A tryptophan on a helix, with a tyrosine and several arginines nearby, marked the site that a nanobody was modelled against on 7,8-dihydroneopterin aldolase from Acidihalobacter. All structures and effects described here came from computer prediction, and none was measured.

The target sequence was: MDTVFIRGLRVETRIGVYSWERRIRQILRVDVELASDNARAATSEDIADTVNYAEVADRLHALGVAQDWTLVESYAERAAATILDEFDTPWVRIAVTKEVRLPQRTEVGVVIERGRHPGASA

The starting nanobody, numbered sequentially along its chain, was: QVQLVESGGGLVQAGGSLRLSCAASGSISNIILTGWYRQAPGKQRELVAAIFSDGDTDYADSVKGRFTISRDNAKNTVYLQMNSLKPGDTAVYYCNLIKLEGGPYPDYWGQGTQVTVSS

Predicted starting complex, target first:
Amino acid sequence: MDTVFIRGLRVETRIGVYSWERRIRQILRVDVELASDNARAATSEDIADTVNYAEVADRLHALGVAQDWTLVESYAERAAATILDEFDTPWVRIAVTKEVRLPQRTEVGVVIERGRHPGASA
Amino acid sequence: QVQLVESGGGLVQAGGSLRLSCAASGSISNIILTGWYRQAPGKQRELVAAIFSDGDTDYADSVKGRFTISRDNAKNTVYLQMNSLKPGDTAVYYCNLIKLEGGPYPDYWGQGTQVTVSS
Repeated sequence: MDTVFIRGLRVETRIGVYSWERRIRQILRVDVELASDNARAATSEDIADTVNYAEVADRLHALGVAQDWTLVESYAERAAATILDEFDTPWVRIAVTKEVRLPQRTEVGVVIERGRHPGASA
Repeated sequence: QVQLVESGGGLVQAGGSLRLSCAASGSISNIILTGWYRQAPGKQRELVAAIFSDGDTDYADSVKGRFTISRDNAKNTVYLQMNSLKPGDTAVYYCNLIKLEGGPYPDYWGQGTQVTVSS
């Protein structure tokens, strides 16, 4: 089964283990890949046969602003669960990246995979 | 240890300007950010503006376009230029500094400076 992706999604949130981090606005970069039957959608040309990436993006934005977060892992888990529960897909991979605002700029993040990968048949 | 001394507060008429200063002394290496918070009577302390070590800034929506935060590294001083002041800007303004140290990142706070905007 093919995949659909969203890359470079910007999610505004308040996140971090330290209280000062949660007092400032932060942007997470979220990359999502999820299983889709692209051949069926291409044949039918019916939007109902494909994943609505705009709705996925809206839900992930809403999740980011819904609460303060401590760990990127927690956001990623909730995002994956939301996609599997609401978007009729058996599999999702999510990467969540946070820019750490220290004297040396760096990025930290997680990549998680949930559900059954489309190519995993044996 | 870090010590923060605010200055520049006072009474000003609506539409006027003030410049606040926050001078830092002591162990001031590895600063992550310096910021200004304010607290009006009966309200929670809120972020006004912050400047990061790399020069990026963040502003509360209520002051954006009217206030400017800047830094003079030679003097270890952060400024808040406050223009087009409104009675709603009346508050005690506090300087806050976050630095990288072993363990938790300690918060340092000044004692505050009063800003009063008359109508």

In the starting model, the target's Trp20 lay against the binder's Ile32, Leu33, Ile98 and Tyr105, the last of which also met target Tyr18. Target Arg23 was engaged by binder Tyr37, Asn96 and Asp107. In CDR2, Phe52 rested on target Ile24 and Arg101, while Asp54 and Asp56 formed salt bridges with target Arg105. Binder Tyr59 and Asp61 held target Arg25. This design was the first baseline, the best so far against which a variant was compared.

The first variant combined L33F and S53L, and the predicted effect was negative. Binder Leu33 in CDR1 had lain against target Trp20, while Ser53 in CDR2 had no consistent partner. The variant could not be placed reliably on the target. A rigid phenyl ring may have crowded the tryptophan, but the two mutations were not tested apart.

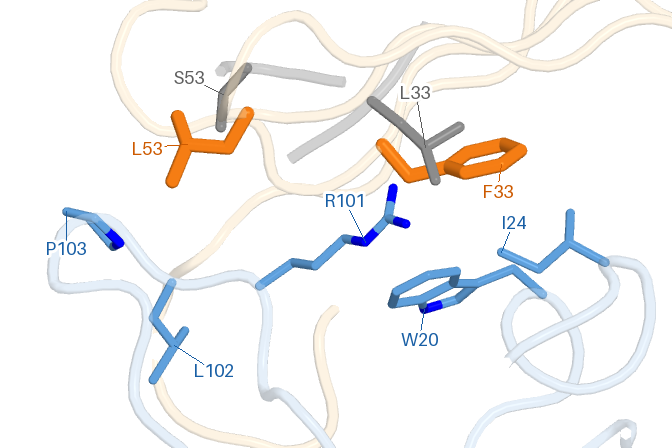
L33F and S53L near target Trp20, Ile24 and Arg101, with old side chains in gray, new ones in orange and target residues in blue. Throughout, dashed lines are the polar contacts of just the one model drawn; the text counts only contacts that most of the models share.

L100R, in CDR3, had an essentially neutral predicted effect. The leucine had made no lasting contact, and the arginine formed a hydrogen bond to the backbone of target Arg101. That bond may only have offset the cost of bringing a positive charge toward an arginine-rich surface. The baseline was kept.

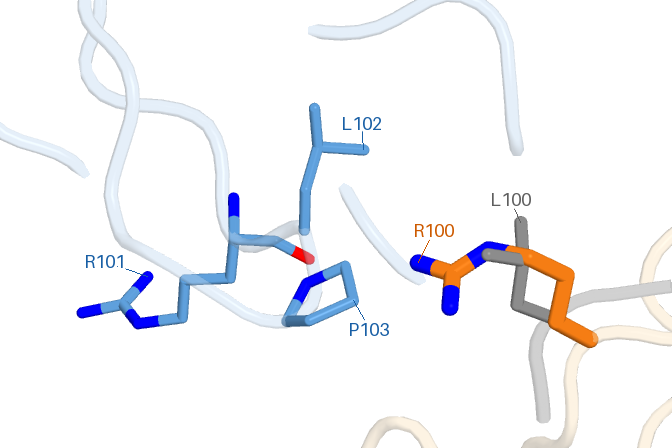
L100R beside target Arg101, Leu102 and Pro103.

Pairing I32V with I98V also left the prediction about where it was. Both binder isoleucines had touched target Trp20, and both valines still did. Valine keeps the branched, nonpolar shape of isoleucine with one carbon fewer, which apparently sufficed to cover the indole ring. Neither mutation was adopted at this point.

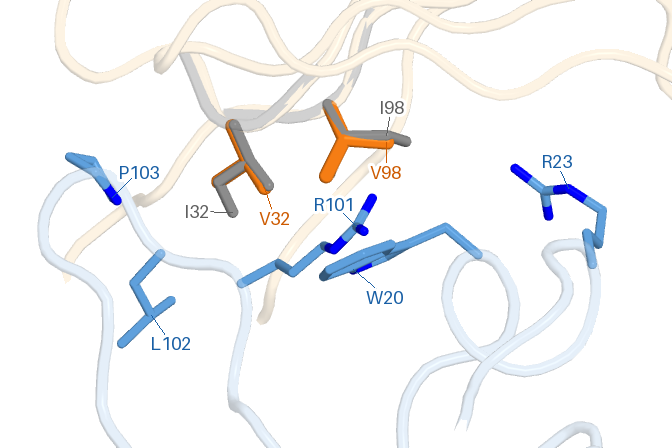
I32V and I98V around target Trp20 and Arg23.

For I31L with D107E, the predicted effect was positive, and both entered the baseline. Binder position 31 had no stable contact with either side chain. In CDR3, Glu107 kept the salt bridge that aspartate had made with target Arg23, and framework Leu47 gained contact with target Ile24. The longer acid may have let the nanobody settle more comfortably, though an indirect contribution from Leu31 could not be excluded.

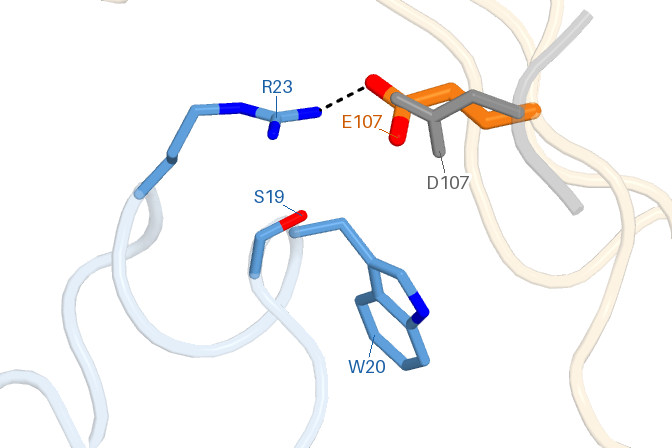
D107E with target Ser19, Trp20 and Arg23.

Y59S together with L100R gave a positive predicted effect, and the pair was carried forward. Binder Ser59 preserved the backbone hydrogen bond to target Arg25, a link that needed no aromatic ring. Leu100 had by now been resting on target Pro103, whereas Arg100 only grazed Leu102. Binder Ile32 shifted from target Leu102 to Arg101 and Pro103, and binder Asp54 gained a salt bridge with Arg101. Since L100R alone had been neutral earlier, the gain may have depended on Ser59 or on the updated background.

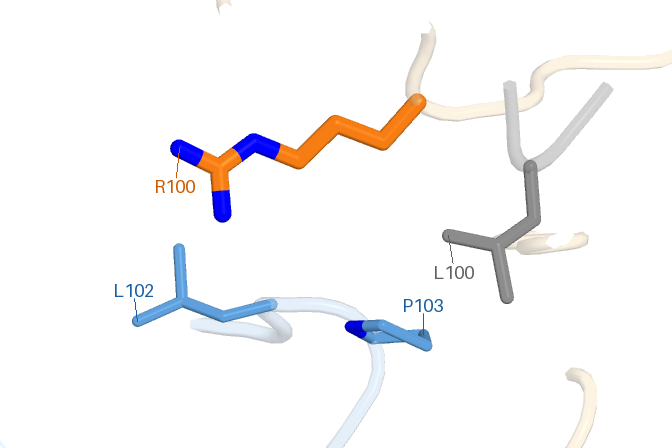
L100R next to target Leu102 and Pro103.

The single mutation Y105F was positive in predicted effect and became part of the baseline. This CDR3 ring stayed against target Tyr18 and Trp20, but the hydrogen bond from tyrosine to the backbone of target Arg101 disappeared. Meanwhile, binder Ile32 regained target Leu102, and binder Arg100 bonded to that residue's backbone. The ring seemed to be the useful part, and removing its hydroxyl may have allowed the neighboring contacts to fit better.

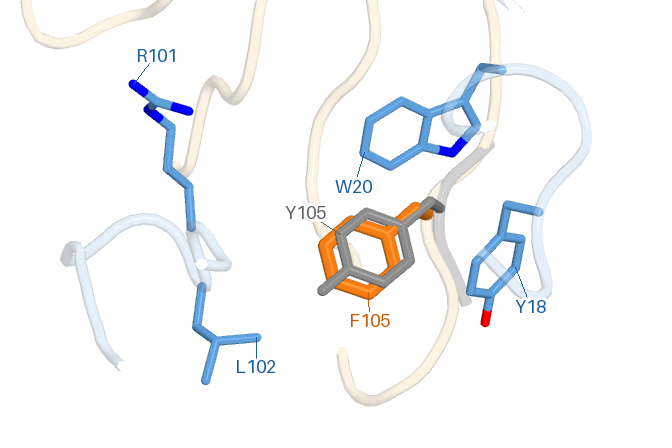
Y105F among target Tyr18, Trp20, Arg101 and Leu102.

With D54P and G103I, the predicted effect was strongly negative. Binder Asp54 had paired with target Arg101 and Arg105, and Gly103 in CDR3 had just brushed target Tyr18. No dependable binding arrangement emerged. Proline removed a well-placed charge, and both mutations restricted backbone freedom, so either loop could have been responsible.

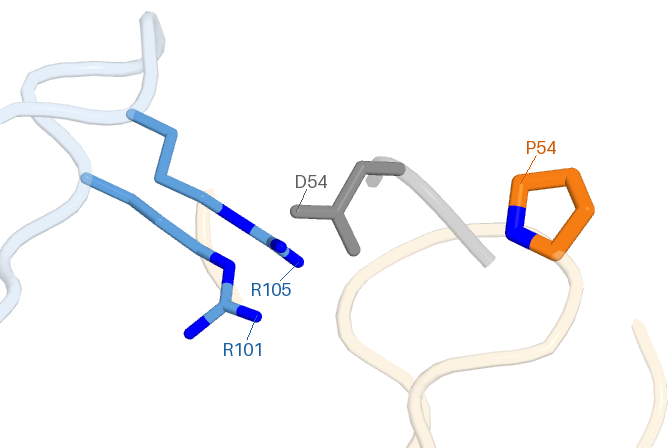
D54P, laid onto the baseline's pose, beside target Arg101 and Arg105.

F52V and D54Y, both in CDR2, had a large negative predicted effect. Val52 still reached target Arg101 but lost Ile24. Tyr54 gave up the salt bridges, instead lying against target Gln104 and Arg105 and hydrogen bonding to the backbone from Pro103 to Arg105. Binder Asn30 and Leu47 lost their contacts, and Arg100 its hydrogen bond. The new interactions apparently could not make up for the combined loss of a ring and a complementary charge.

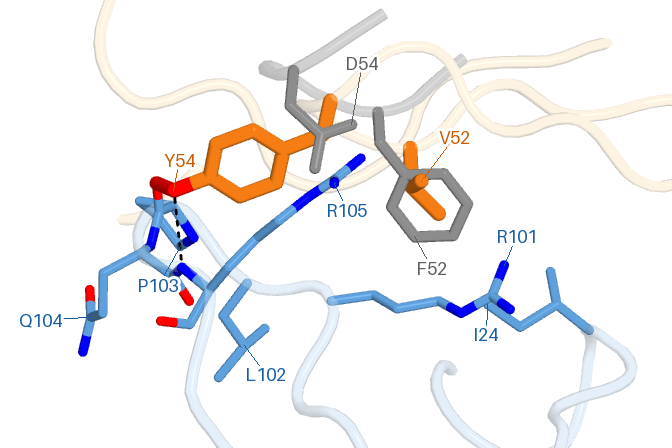
F52V and D54Y with target Ile24 and the stretch from Arg101 to Arg105.

The predicted effect of N30D, D56N and F105Y together was strongly negative. In CDR1, Asp30 lost the contact that asparagine had made with target Pro103. Asn56, similar in shape to aspartate but uncharged, gave up the salt bridges to target Arg101 and Arg105, and binder Asp54 also let go of Arg101. Tyr105 kept its aromatic partners but reversed a favorable mutation. Weaker charge pairing was a plausible cause, though not an isolated one.

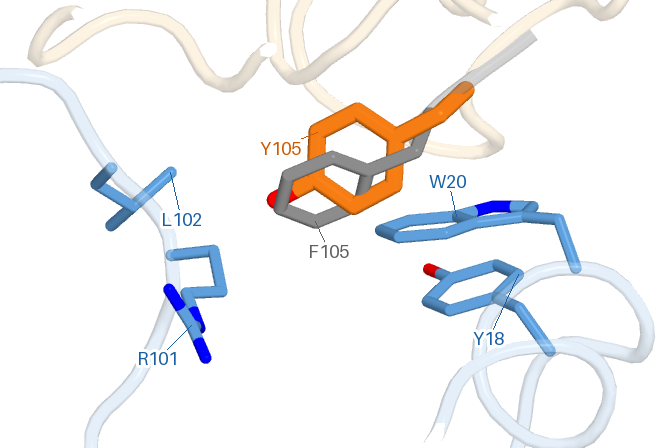
F105Y near target Tyr18, Trp20, Arg101 and Leu102.

A variant carrying I98D, R100E and F105Y, all in CDR3, showed a sharply negative predicted effect. Ile98 had covered target Trp20, Arg100 had bonded to the Leu102 backbone, and Phe105 had met Tyr18 and Trp20. The variant found no convincing pose. Although acids suited the target's arginines elsewhere, these replaced a nonpolar contact and a hydrogen bond donor, roles that a carboxylate fills poorly.

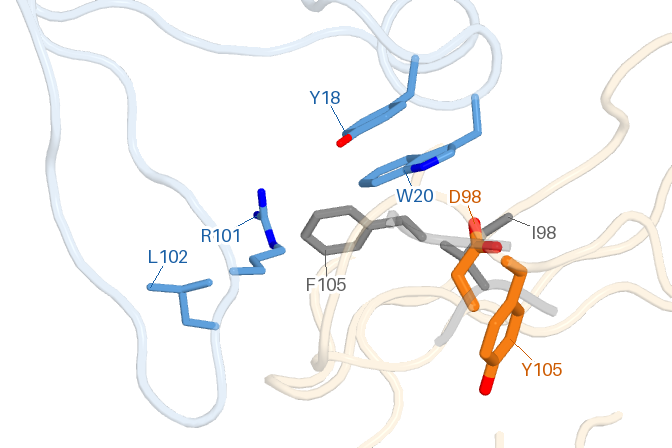
I98D and F105Y around target Tyr18 and Trp20.

Combining L31F with I98V produced a large negative predicted effect. Binder Leu31 had lightly touched target Pro103, and Phe31 found no regular partner, while Val98 remained on target Trp20. Binder Gly103 gained a backbone hydrogen bond to target Tyr18, but Asn30 and Ile32 came away from Pro103, and Arg100 lost its bond to Leu102. As Val98 had been tolerated before, the likelier explanation was that the bulky Phe31 disturbed CDR1.

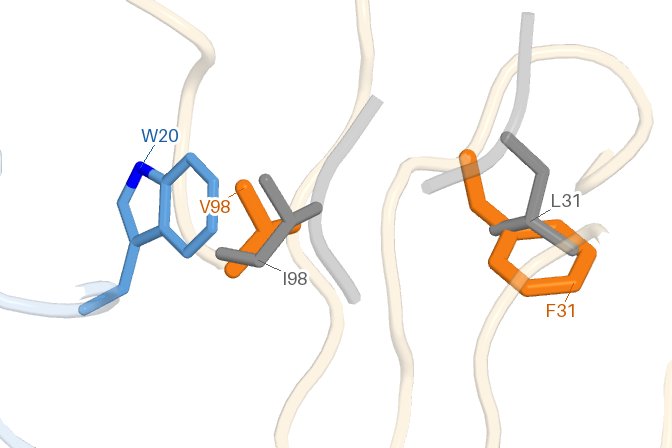
L31F and I98V, shown with target Trp20.

F52Y, D58V and I98V had a positive predicted effect, and all three joined the baseline. Tyr52 kept target Arg101 but left Ile24, which Val58 now contacted. In exchange, position 58 surrendered the salt bridge and hydrogen bond that aspartate had made with target Arg25. Val98 stayed on target Trp20, and binder Phe105 gained a backbone hydrogen bond to it, while Ile32, Leu47 and Ser59 each lost an interaction. Nonpolar cover for Ile24 may have outweighed an exposed ion pair, but no single mutation could be credited.

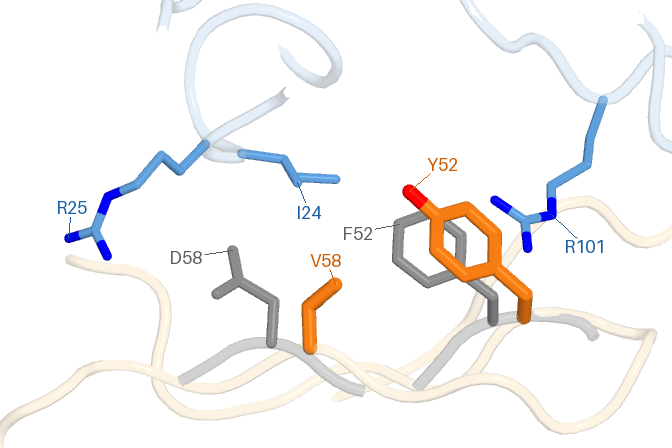
F52Y and D58V with target Ile24, Arg25 and Arg101.

For L31V, I32L and G103F, the predicted effect was heavily negative. Binder Ile32 had spanned target Trp20, Arg101 and Pro103, whereas Leu31 and Gly103 had been at the fringe. No trustworthy complex was obtained. Altered branching in CDR1 may have spoiled the fit, or CDR3 may have needed its glycine, whose replacement had also featured in an earlier setback.

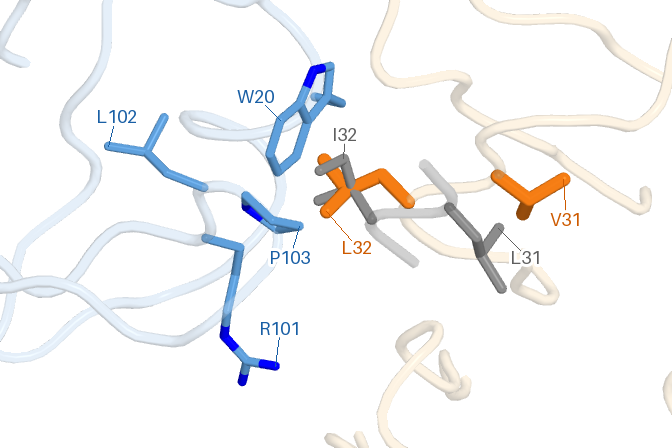
L31V and I32L near target Trp20, Arg101, Leu102 and Pro103.

Y52F with V98D was strongly negative in predicted effect. Binder Tyr52 had rested on target Arg101 and Val98 on Trp20, and the variant's placement was too uncertain to interpret. Phenylalanine had served at position 52 in earlier baselines, so suspicion fell mainly on Asp98, which would have had to shed water to sit against the indole.

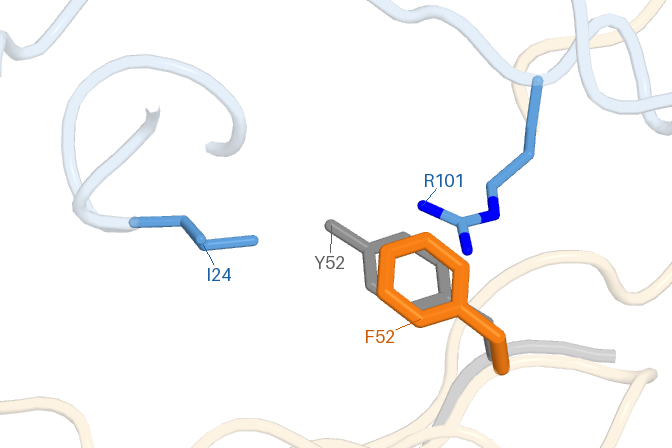
Y52F, laid onto the baseline's pose, near target Ile24 and Arg101.

Y52D and F105E together had a strongly negative predicted effect. They removed the binder ring on target Arg101 and the one against Tyr18 and Trp20, and no credible pose remained. Broad aromatic surfaces probably supplied a fit that extra negative charge could not replace.

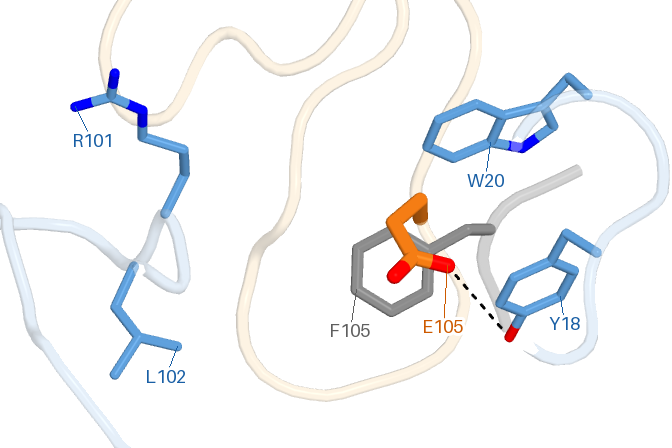
F105E among target Tyr18, Trp20, Arg101 and Leu102.

The best design carried I31L, F52Y, D58V, Y59S, I98V, L100R, Y105F and D107E. It was predicted to be far better than the start, with moderate confidence in its modelled interface.

Its sequence was: QVQLVESGGGLVQAGGSLRLSCAASGSISNLILTGWYRQAPGKQRELVAAIYSDGDTVSADSVKGRFTISRDNAKNTVYLQMNSLKPGDTAVYYCNLVKREGGPFPEYWGQGTQVTVSS

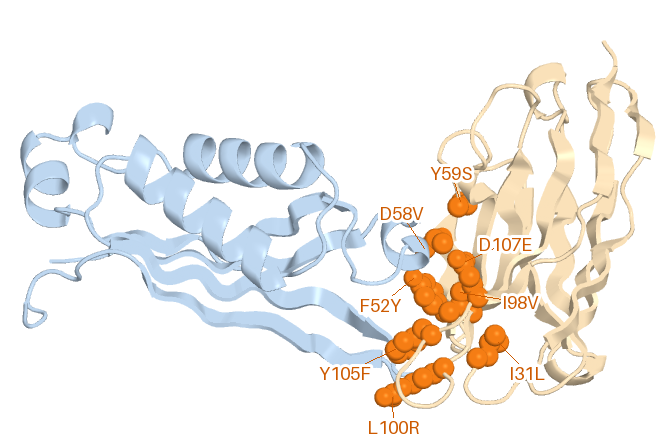
The final complex, with the target in pale blue, the binder in pale orange and side chains that differ from the start as orange spheres.

The predictions favored a nonpolar enclosure for target Trp20, made from aliphatic side chains at binder positions 32, 33 and 98 and phenylalanine, rather than tyrosine, at 105. Around it, the best design placed an aromatic ring at 52 against target Arg101, valine at 58 against Ile24, and arginine at 100 bonded to the Leu102 backbone. Acids were favored where they met target arginines directly: Asp54 and Asp56 at Arg101 and Arg105, Asp61 at Arg25, and Glu107, alongside Tyr37, at Arg23. The things to avoid, on the evidence of combined mutations, were acids at binder positions 52, 98 and 105, loss of charge at 54 or 56, phenylalanine at 31 or 33, and bulky replacements for Gly103.